# Design review: a minibinder against SsrA-binding protein

The starting design is a 73-residue, three-helix minibinder against bacterial SsrA-binding protein.

Target sequence: MKVVAQNRRARFELEILDTLEAGIVLQGSEVKSLRAGQCEMVDGFVRVETGEAFMHKVRIAEYSHGGYSNHEPTRKRKLLVHKREADQLRVKMEEKGLTIVPLKIYFNEKGKVKVEIGIGRGKKAHDKRKATKDRETKREIDREMRRRR

Starting design: DELDDYNGAGDFLYRRYTARGEYDMAALTMEHIIEYMSPVARARGPAAERKFQRLYPKLDRQFLDAYDRAEAQ

Folding the sequences together gives this model.
Amino acid sequence: MKVVAQNRRARFELEILDTLEAGIVLQGSEVKSLRAGQCEMVDGFVRVETGEAFMHKVRIAEYSHGGYSNHEPTRKRKLLVHKREADQLRVKMEEKGLTIVPLKIYFNEKGKVKVEIGIGRGKKAHDKRKATKDRETKREIDREMRRRR
Amino acid sequence: DELDDYNGAGDFLYRRYTARGEYDMAALTMEHIIEYMSPVARARGPAAERKFQRLYPKLDRQFLDAYDRAEAQ
């Protein structure tokens, strides 16, 4: 297994209650970009639409030599799950307080691209302390960047 | 270059926070460093993208190690 990308924000913001593995329908240029590690998952979410699961807002960078056959970086992508799994996700999607997110994207032992999907709930008692710590870390990074200029 | 500067800043703060046992701060730092570097690399073109991809495994590992330690607390 070779992990290409992880959704770091989801790990901070959500309690992950359950996970499942999905396949994904990709264009050839997207696979090439994933082999180069060029994927950003932070804004990603999963929706079930007409009984099918889709991954939204995950950015797979354009492959530099792709030309016509290149892809839209943030296009909606179909996830390959069993029908029961799609039904499970639909039910969870409709439950108040739950969100469905891609947690990581990776190559399995057979070289196929897989996505781990998480069903999560917002973490309690995090909001004010996390916001303060967020501001502090951003401020410290900015200070270090100024020192290096 | 700006990617080197972010990498250096991240490494400095990560080491300082982990030395203090502040693993949640270390993990947040690495998340922000990666979030800042990605659009810079994208805007600068293929050479910068390749540089970011070379740095990324270390950055991601630092994030995960700190996150796991923070959760263990």
């Amino acid at each position: 297994m070779k992990v290409v990308a992880q959704n770091r924000r989801a790990r901070f913001e959500l309690e992950i209650l359950d996970t499942l593995e999905a396949g994904i329908v990709l264009q050839g240029s997207e696979v090439k970009s994933l082999r180069a590690g060029q994927c950003e998952m932070v804004d990603g979410f999963v929706r079930v639409e007409t009984g099918e699961a889709f991954m939204h807002k995950v950015r797979i960078a354009e492959y530099s030599h792709g030309g016509y056959s290149n892809h839209e970086p943030t296009r909606k992508r179909k996830l390959l799950v069993h029908k029961r799994e799609a039904d499970q996700l639909r039910v969870k999607m409709e439950e108040k307080g739950l969100t469905i997110v891609p947690l990581k994207i990776y190559f399995n032992e057979k070289g196929k691209v897989k996505v781990e999907i998480g069903i999560g709930r917002g973490k309690k008692a995090h909001d004010k302390r996390k916001a303060t710590k967020d501001r502090e870390t951003k401020r410290e990074i900015d200070r270090e960047m100024r020192r290096r200029r | 270059d700006e990617l080197d500067d972010y990498n250096g800043a991240g490494d400095f703060l990560y080491r300082r926070y982990t030395a203090r046992g502040e693993y949640d701060m270390a993990a947040l730092t690495m998340e922000h460093i990666i979030e800042y570097m990605s659009p810079v690399a994208r805007a600068r073109g293929p050479a910068a993208e390749r540089k970011f991809q070379r740095l990324y495994p270390k950055l991601d590992r630092q994030f995960l190690d700190a996150y796991d330690r923070a959760e263990a607390q």

Binder helix 1 lies along the target's C-terminal helix, around target E140 to R148. Helix 2 spans that helix and an N-terminal patch formed by target R8, R9 and F12. Helix 3 meets the same patch and the loop around target Q38.

All structures and changes in binding here come from computation, not experiment. Each mutant is made from the incumbent, the best design so far, and compared with it. Substitutions are always in the binder.

## D68E

Binder D68, in helix 3, has no steady target contact. As a result of D68E, predicted affinity is neither gained nor lost. The longer acid also finds no partner, and the incumbent stays.

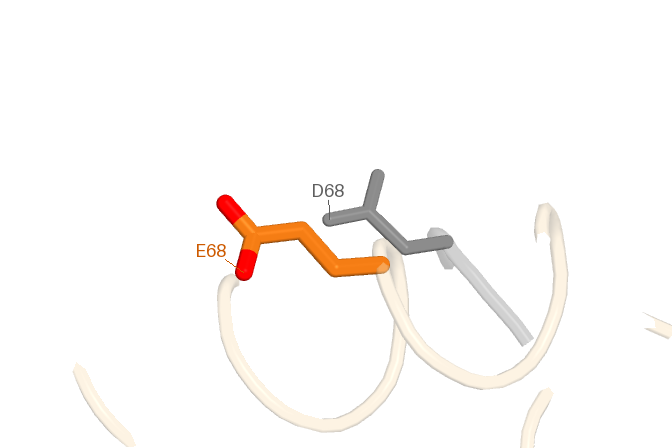
D68E, with the old side chain gray and the new one orange; target residues, blue in close-ups, are too distant to appear. In every panel, a dashed line is a polar contact in that particular model; the description keeps to bonds found in a majority of the models.

## F12Y and Y36R

Binder F12 (helix 1) rests on target E144, and binder Y36 (helix 2) on target I141. With F12Y and Y36R, the binder ends up binding about as well as before in the prediction. Both contacts persist, and R36 adds a salt bridge to target D142 without evident net benefit. Neither is kept.

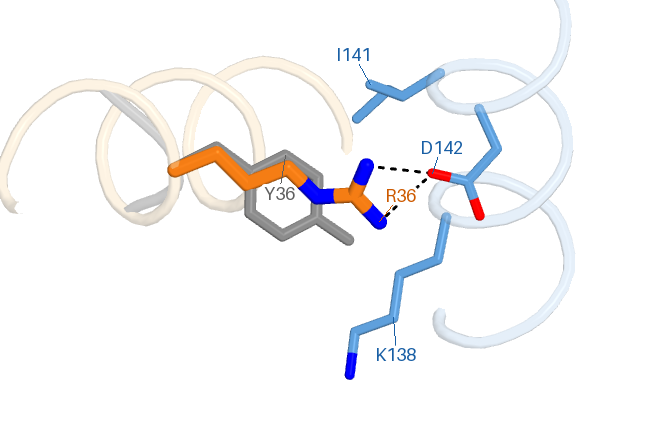
Y36R near target K138, I141 and D142, with the old binder laid onto the new pose.

## L13M

Binder L13, in helix 1, sits against target E140, I141 and E144. The L13M mutant is no different from the incumbent in predicted binding. Methionine covers the same residues, apparently an equivalent hydrophobic filler, and leucine stays.

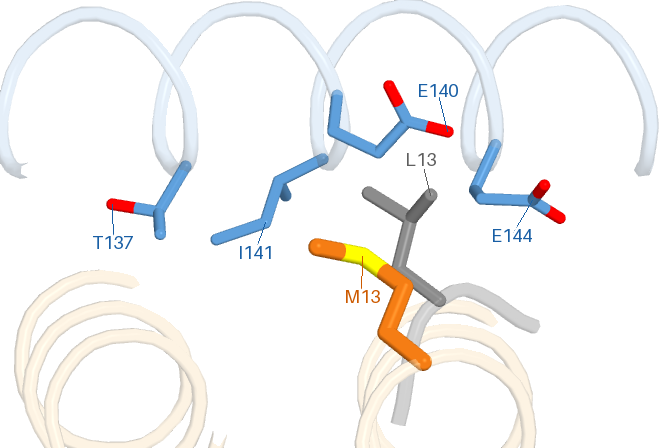
L13M beside target T137, E140, I141 and E144.

## Y6F

Binder Y6, in helix 1, lies on target I141 and M145. With Y6F, modelled binding stays where it was. The ring keeps both nonpolar partners, suggesting that the hydroxyl contributes little. The incumbent is unchanged.

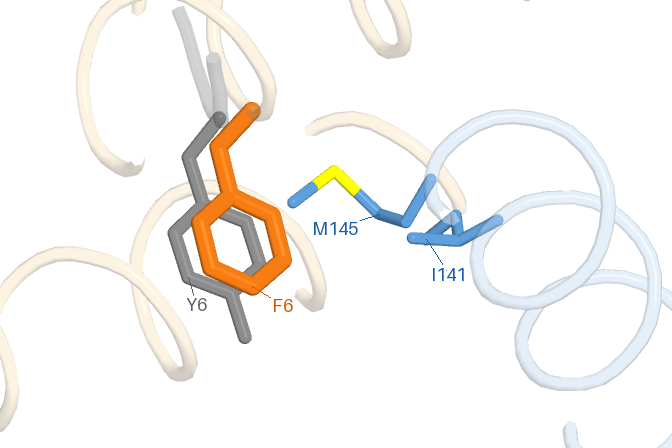
Y6F beside target I141 and M145.

## D5Y, F12K, Y36S and D60A

Binder D5 touches target M145 and R148, while binder F12 and Y36 cover target E144 and I141. Binder D60 forms a salt bridge with target R8. As a result of D5Y, F12K, Y36S and D60A, predicted affinity is lost.

The mutant cannot be placed reliably and is dropped. Removing aromatic packing and a charge pair together may be responsible, but no substitution is isolated.

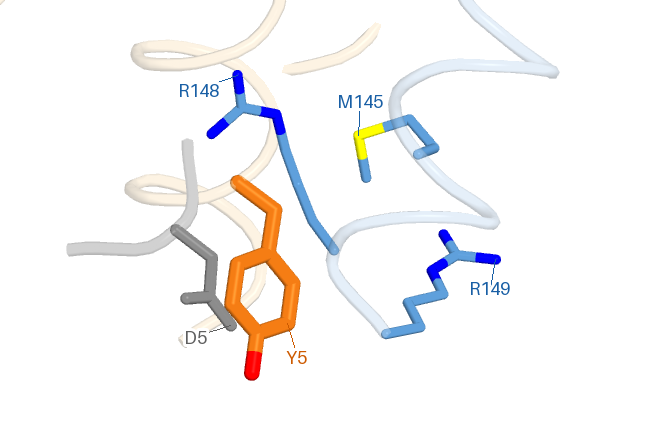
D5Y with target M145, R148 and R149.

## Y6F, E35Q, R42L and E49L

Binder Y6 contacts target I141 and M145, and binder E35 pairs with target R9. Binder R42 lies against the like-charged target R59, and binder E49 grazes target Q38. With Y6F, E35Q, R42L and E49L, the binder is predicted to end up binding far worse.

No dependable pose emerges, and the incumbent stands. Y6F is neutral alone, so suspicion falls on the others, perhaps on losing the charge of E35.

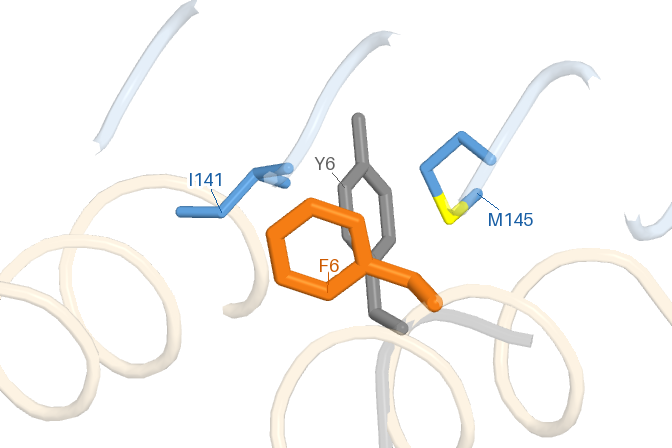
Y6F near target I141 and M145, with the mutant laid onto the earlier design's pose.

## R16V

Binder R16, in helix 1, forms a salt bridge with target E140. The R16V mutant is computed to bind much like the incumbent. Valine makes no lasting contact, so the bridge seems dispensable, as is common when water competes for the charges. R16 stays.

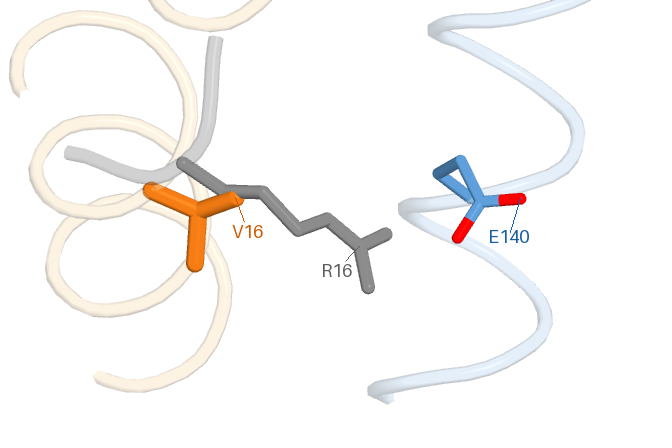
R16V with target E140.

## D24Y, M25R, E31F and L64I

In helix 2, binder D24 pairs with target K133, and binder M25 touches target K133, E136 and T137. Binder E31 pairs with target R9 and touches target F12, while binder L64 (helix 3) meets target Q6. With D24Y, M25R, E31F and L64I, predicted binding gets better, and this mutant becomes the incumbent.

Y24 now covers target F12, K130 and K133, and F31 covers target R8, R9 and F12. R25 bridges to target E136, and I64 stays on target Q6. Rings plausibly suit the target's phenylalanine and the long stems of its basic side chains better than the acids do, though the four substitutions share the credit.

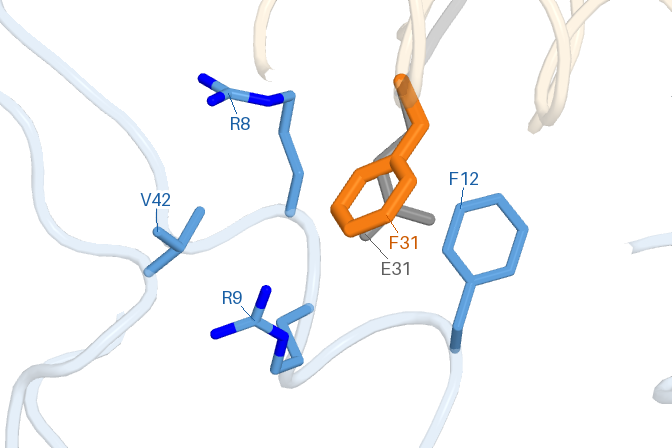
E31F among target R8, R9, F12 and V42.

## S38R

Binder S38, in helix 2, hydrogen-bonds to target E40. As a result of S38R, computed affinity is lost, and the mutant is set aside. R38 forms a salt bridge with target E40, but binder R42 loses its own bridge to that acid, and the new charge sits near target R8. In this setting, the exchange may not repay the repulsion.

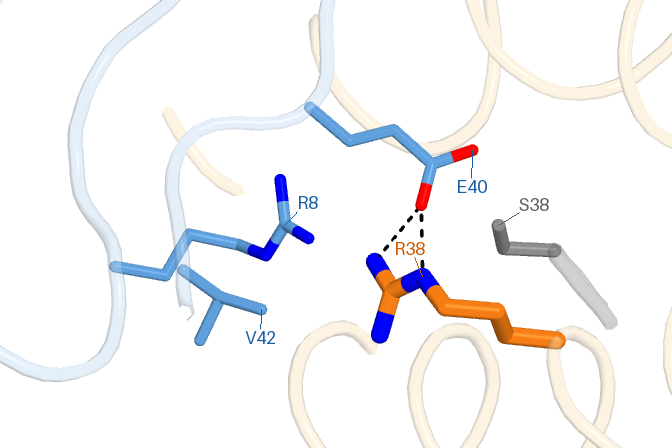
S38R with target R8, E40 and V42.

## G8D and Y67F

Binder G8 (helix 1) makes a backbone hydrogen bond to target R148. Binder Y67 (helix 3) rests on target R11 and F12, hydrogen-bonding to the R11 backbone and target K123. As for G8D and Y67F, the binder is expected to bind about as well as before.

D8 leans on target R148, and F67 keeps the packing without the hydrogen bonds. A new salt bridge from binder E71 to target K123 may compensate. Neither substitution is kept.

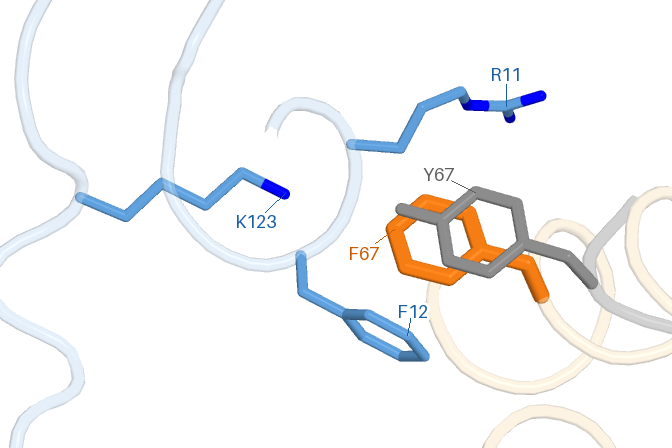
Y67F with target R11, F12 and K123.

## D5E and F63Q

Binder D5 touches target M145 and R148, and binder F63 (helix 3) sits against target R8, R11 and F12. The mutant carrying D5E and F63Q is a weaker predicted binder than the incumbent and is dropped.

E5 preserves its contacts, whereas Q63 hydrogen-bonds to target R8 but leaves target R11 and F12. Lost aromatic cover is the likelier cause, though it is not tested alone.

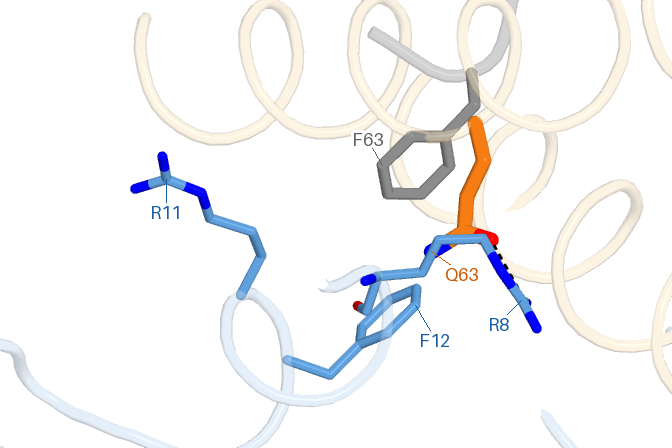
F63Q with target R8, R11 and F12.

## G8E

Binder G8 holds target R148 through a backbone hydrogen bond. With G8E, predicted binding stays where it was. Glutamate instead offers packing and a salt bridge to the same arginine, apparently an even trade. Glycine stays.

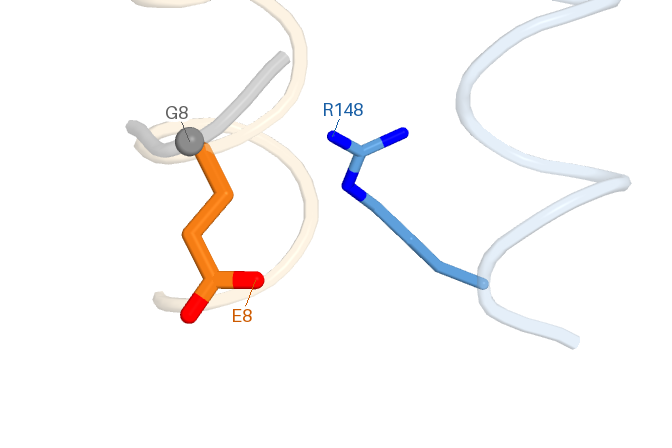
G8E beside target R148.

## S38R and D60N

Binder S38 hydrogen-bonds to target E40, and binder D60 (helix 3) now only brushes target Q6 and R8. As a result of S38R and D60N, predicted affinity is gained, and both enter the incumbent.

R38 again pairs with target E40 near target R8. N60 hydrogen-bonds to the backbone of target V4 and G37, while binder Q53 and Y56 gain backbone hydrogen bonds at target Q38 and C39. Since S38R alone is unfavorable, D60N makes the difference, by itself or in cooperation. Its amide can donate hydrogen bonds to backbone carbonyls, which aspartate cannot, and that probably helps.

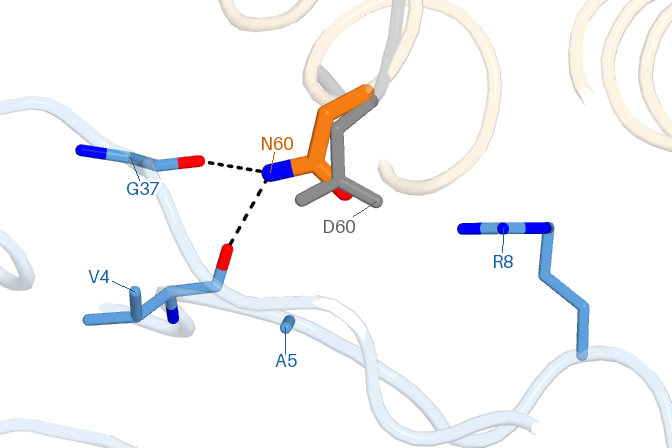
D60N near target V4, A5, R8 and G37, with the old binder laid onto the new pose.

## R25N and Y56V

Binder R25 engages target K133, E136 and T137. Binder Y56 (helix 3) lies along target Q38 to E40, hydrogen-bonding to target R8 and the target C39 backbone. With R25N and Y56V, the modelled binder ends up binding far worse, and the incumbent stands.

N25 touches only target T137, and V56 scarcely reaches target D43. The pose shifts, and binder F31, I34 and E35 lose target R8. Both replacements seem too short to anchor their sites, but their effects cannot be separated.

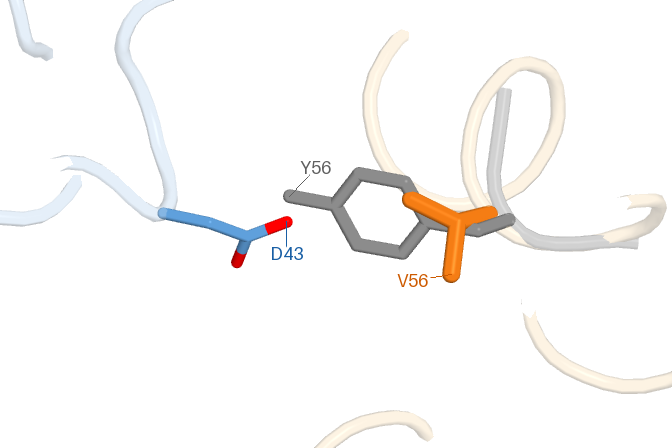
Y56V near target D43, with the old binder laid onto the new pose.

## G8L and H32W

Binder G8 has its backbone bond to target R148, while binder H32 (helix 2) hydrogen-bonds to target D134 and touches target K138. The mutant with G8L and H32W is predicted to be a far weaker binder and is discarded.

L8 rests on target R148 and W32 keeps histidine's partners, while binder R25 loses target K133 and binder N60 loses target G37. These contacts hardly explain so large a drop. Position 8 tolerates acidic side chains, so tryptophan's bulk is a tentative suspect.

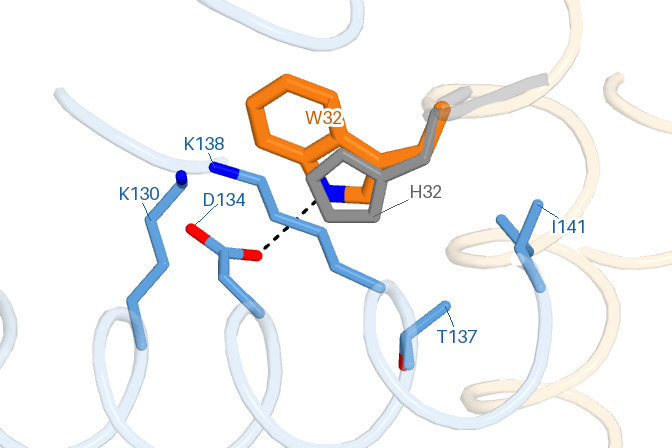
H32W among target K130, D134, T137, K138 and I141.

## Y6L and F52Y

Binder Y6 now contacts only target M145, and binder F52 (helix 3) skims target E40. When it comes to Y6L and F52Y, computed binding gets better, and both are carried forward.

L6 stays on target M145. Y52 settles against target E40 with a hydrogen bond, and binder R38 gains a salt bridge to target D43, now lying near target R9 instead of R8. The added hydroxyl is a plausible cause, although leucine may contribute.

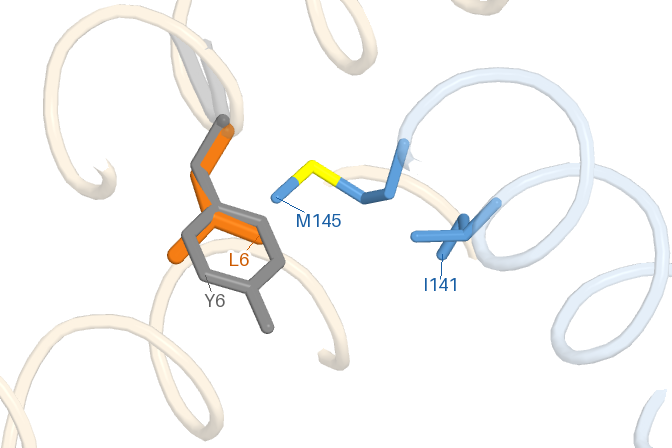
Y6L beside target I141 and M145.

## L6F and Q53L

Binder L6 touches target M145, and binder Q53 (helix 3) makes a backbone hydrogen bond to target Q38. As a result of L6F and Q53L, much predicted affinity is lost, and neither is kept.

Both contacts survive, and L53 adds packing against target Q38. Binder R38, however, loses target D43 and again approaches target R8. That may contribute, but the size of the loss remains unexplained.

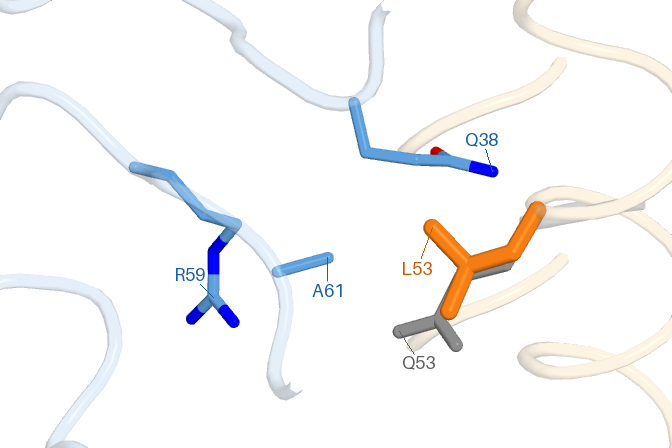
Q53L with target Q38, R59 and A61.

## D68A

In the incumbent, binder D68 hydrogen-bonds to target Q6. As for D68A, the binder ends up binding better in the prediction, and the substitution is kept.

Alanine has no steady target contact, and binder Y67 also loses target Q6, so the contacts do not explain the gain. Alanine's strong helix preference might help. So might removing a charge, which the earlier D68E retains.

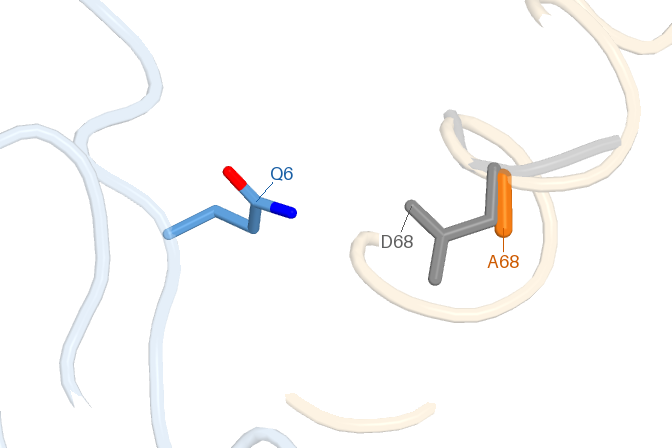
D68A beside target Q6.

## The resulting design

The best design overall: DELDDLNGAGDFLYRRYTARGEYYRAALTMFHIIEYMRPVARARGPAAERKYQRLYPKLNRQFIDAYARAEAQ

It carries Y6L, D24Y, M25R, E31F, S38R, F52Y, D60N, L64I and D68A. Its predicted binding is far better than the starting design's, and its interface is modelled with confidence.

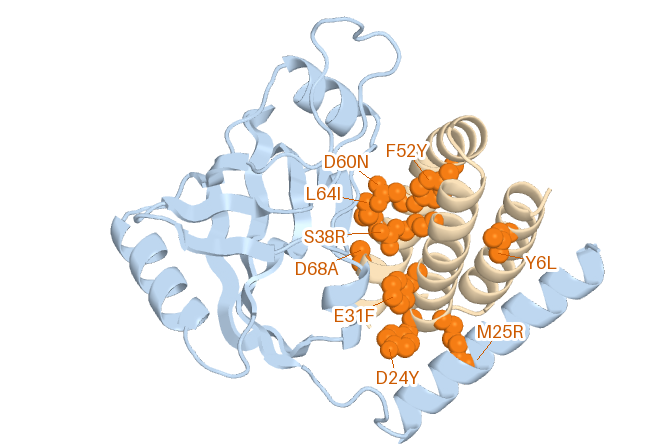
The whole final complex, with the target pale blue, the binder pale orange and side chains that differ from the start as orange spheres.

## What this target wants

The predictions favor aromatic side chains at binder positions 24, 31 and 63, around target F12 and nearby basic residues, with binder E35 pairing with target R8 and R9. Along target G37 to E40, they favor hydrogen-bonding groups: tyrosine at binder 52 and 56, and asparagine at 60. Binder R38 appears in favored designs only alongside N60.

Against the target's C-terminal helix, the favored design places hydrophobic residues at binder 6, 13, 28 and 33, arginine at 25 and histidine at 32. Alanine is preferred at binder 68, while salt bridges from 8, 16 or 36 show little predicted value.

The predictions disfavor mutants that remove the ring at binder 56 or 63, shorten 25, neutralize 35, or introduce tryptophan at 32 or leucine at 53. Each of those warnings comes from combined substitutions, so the individual causes remain uncertain.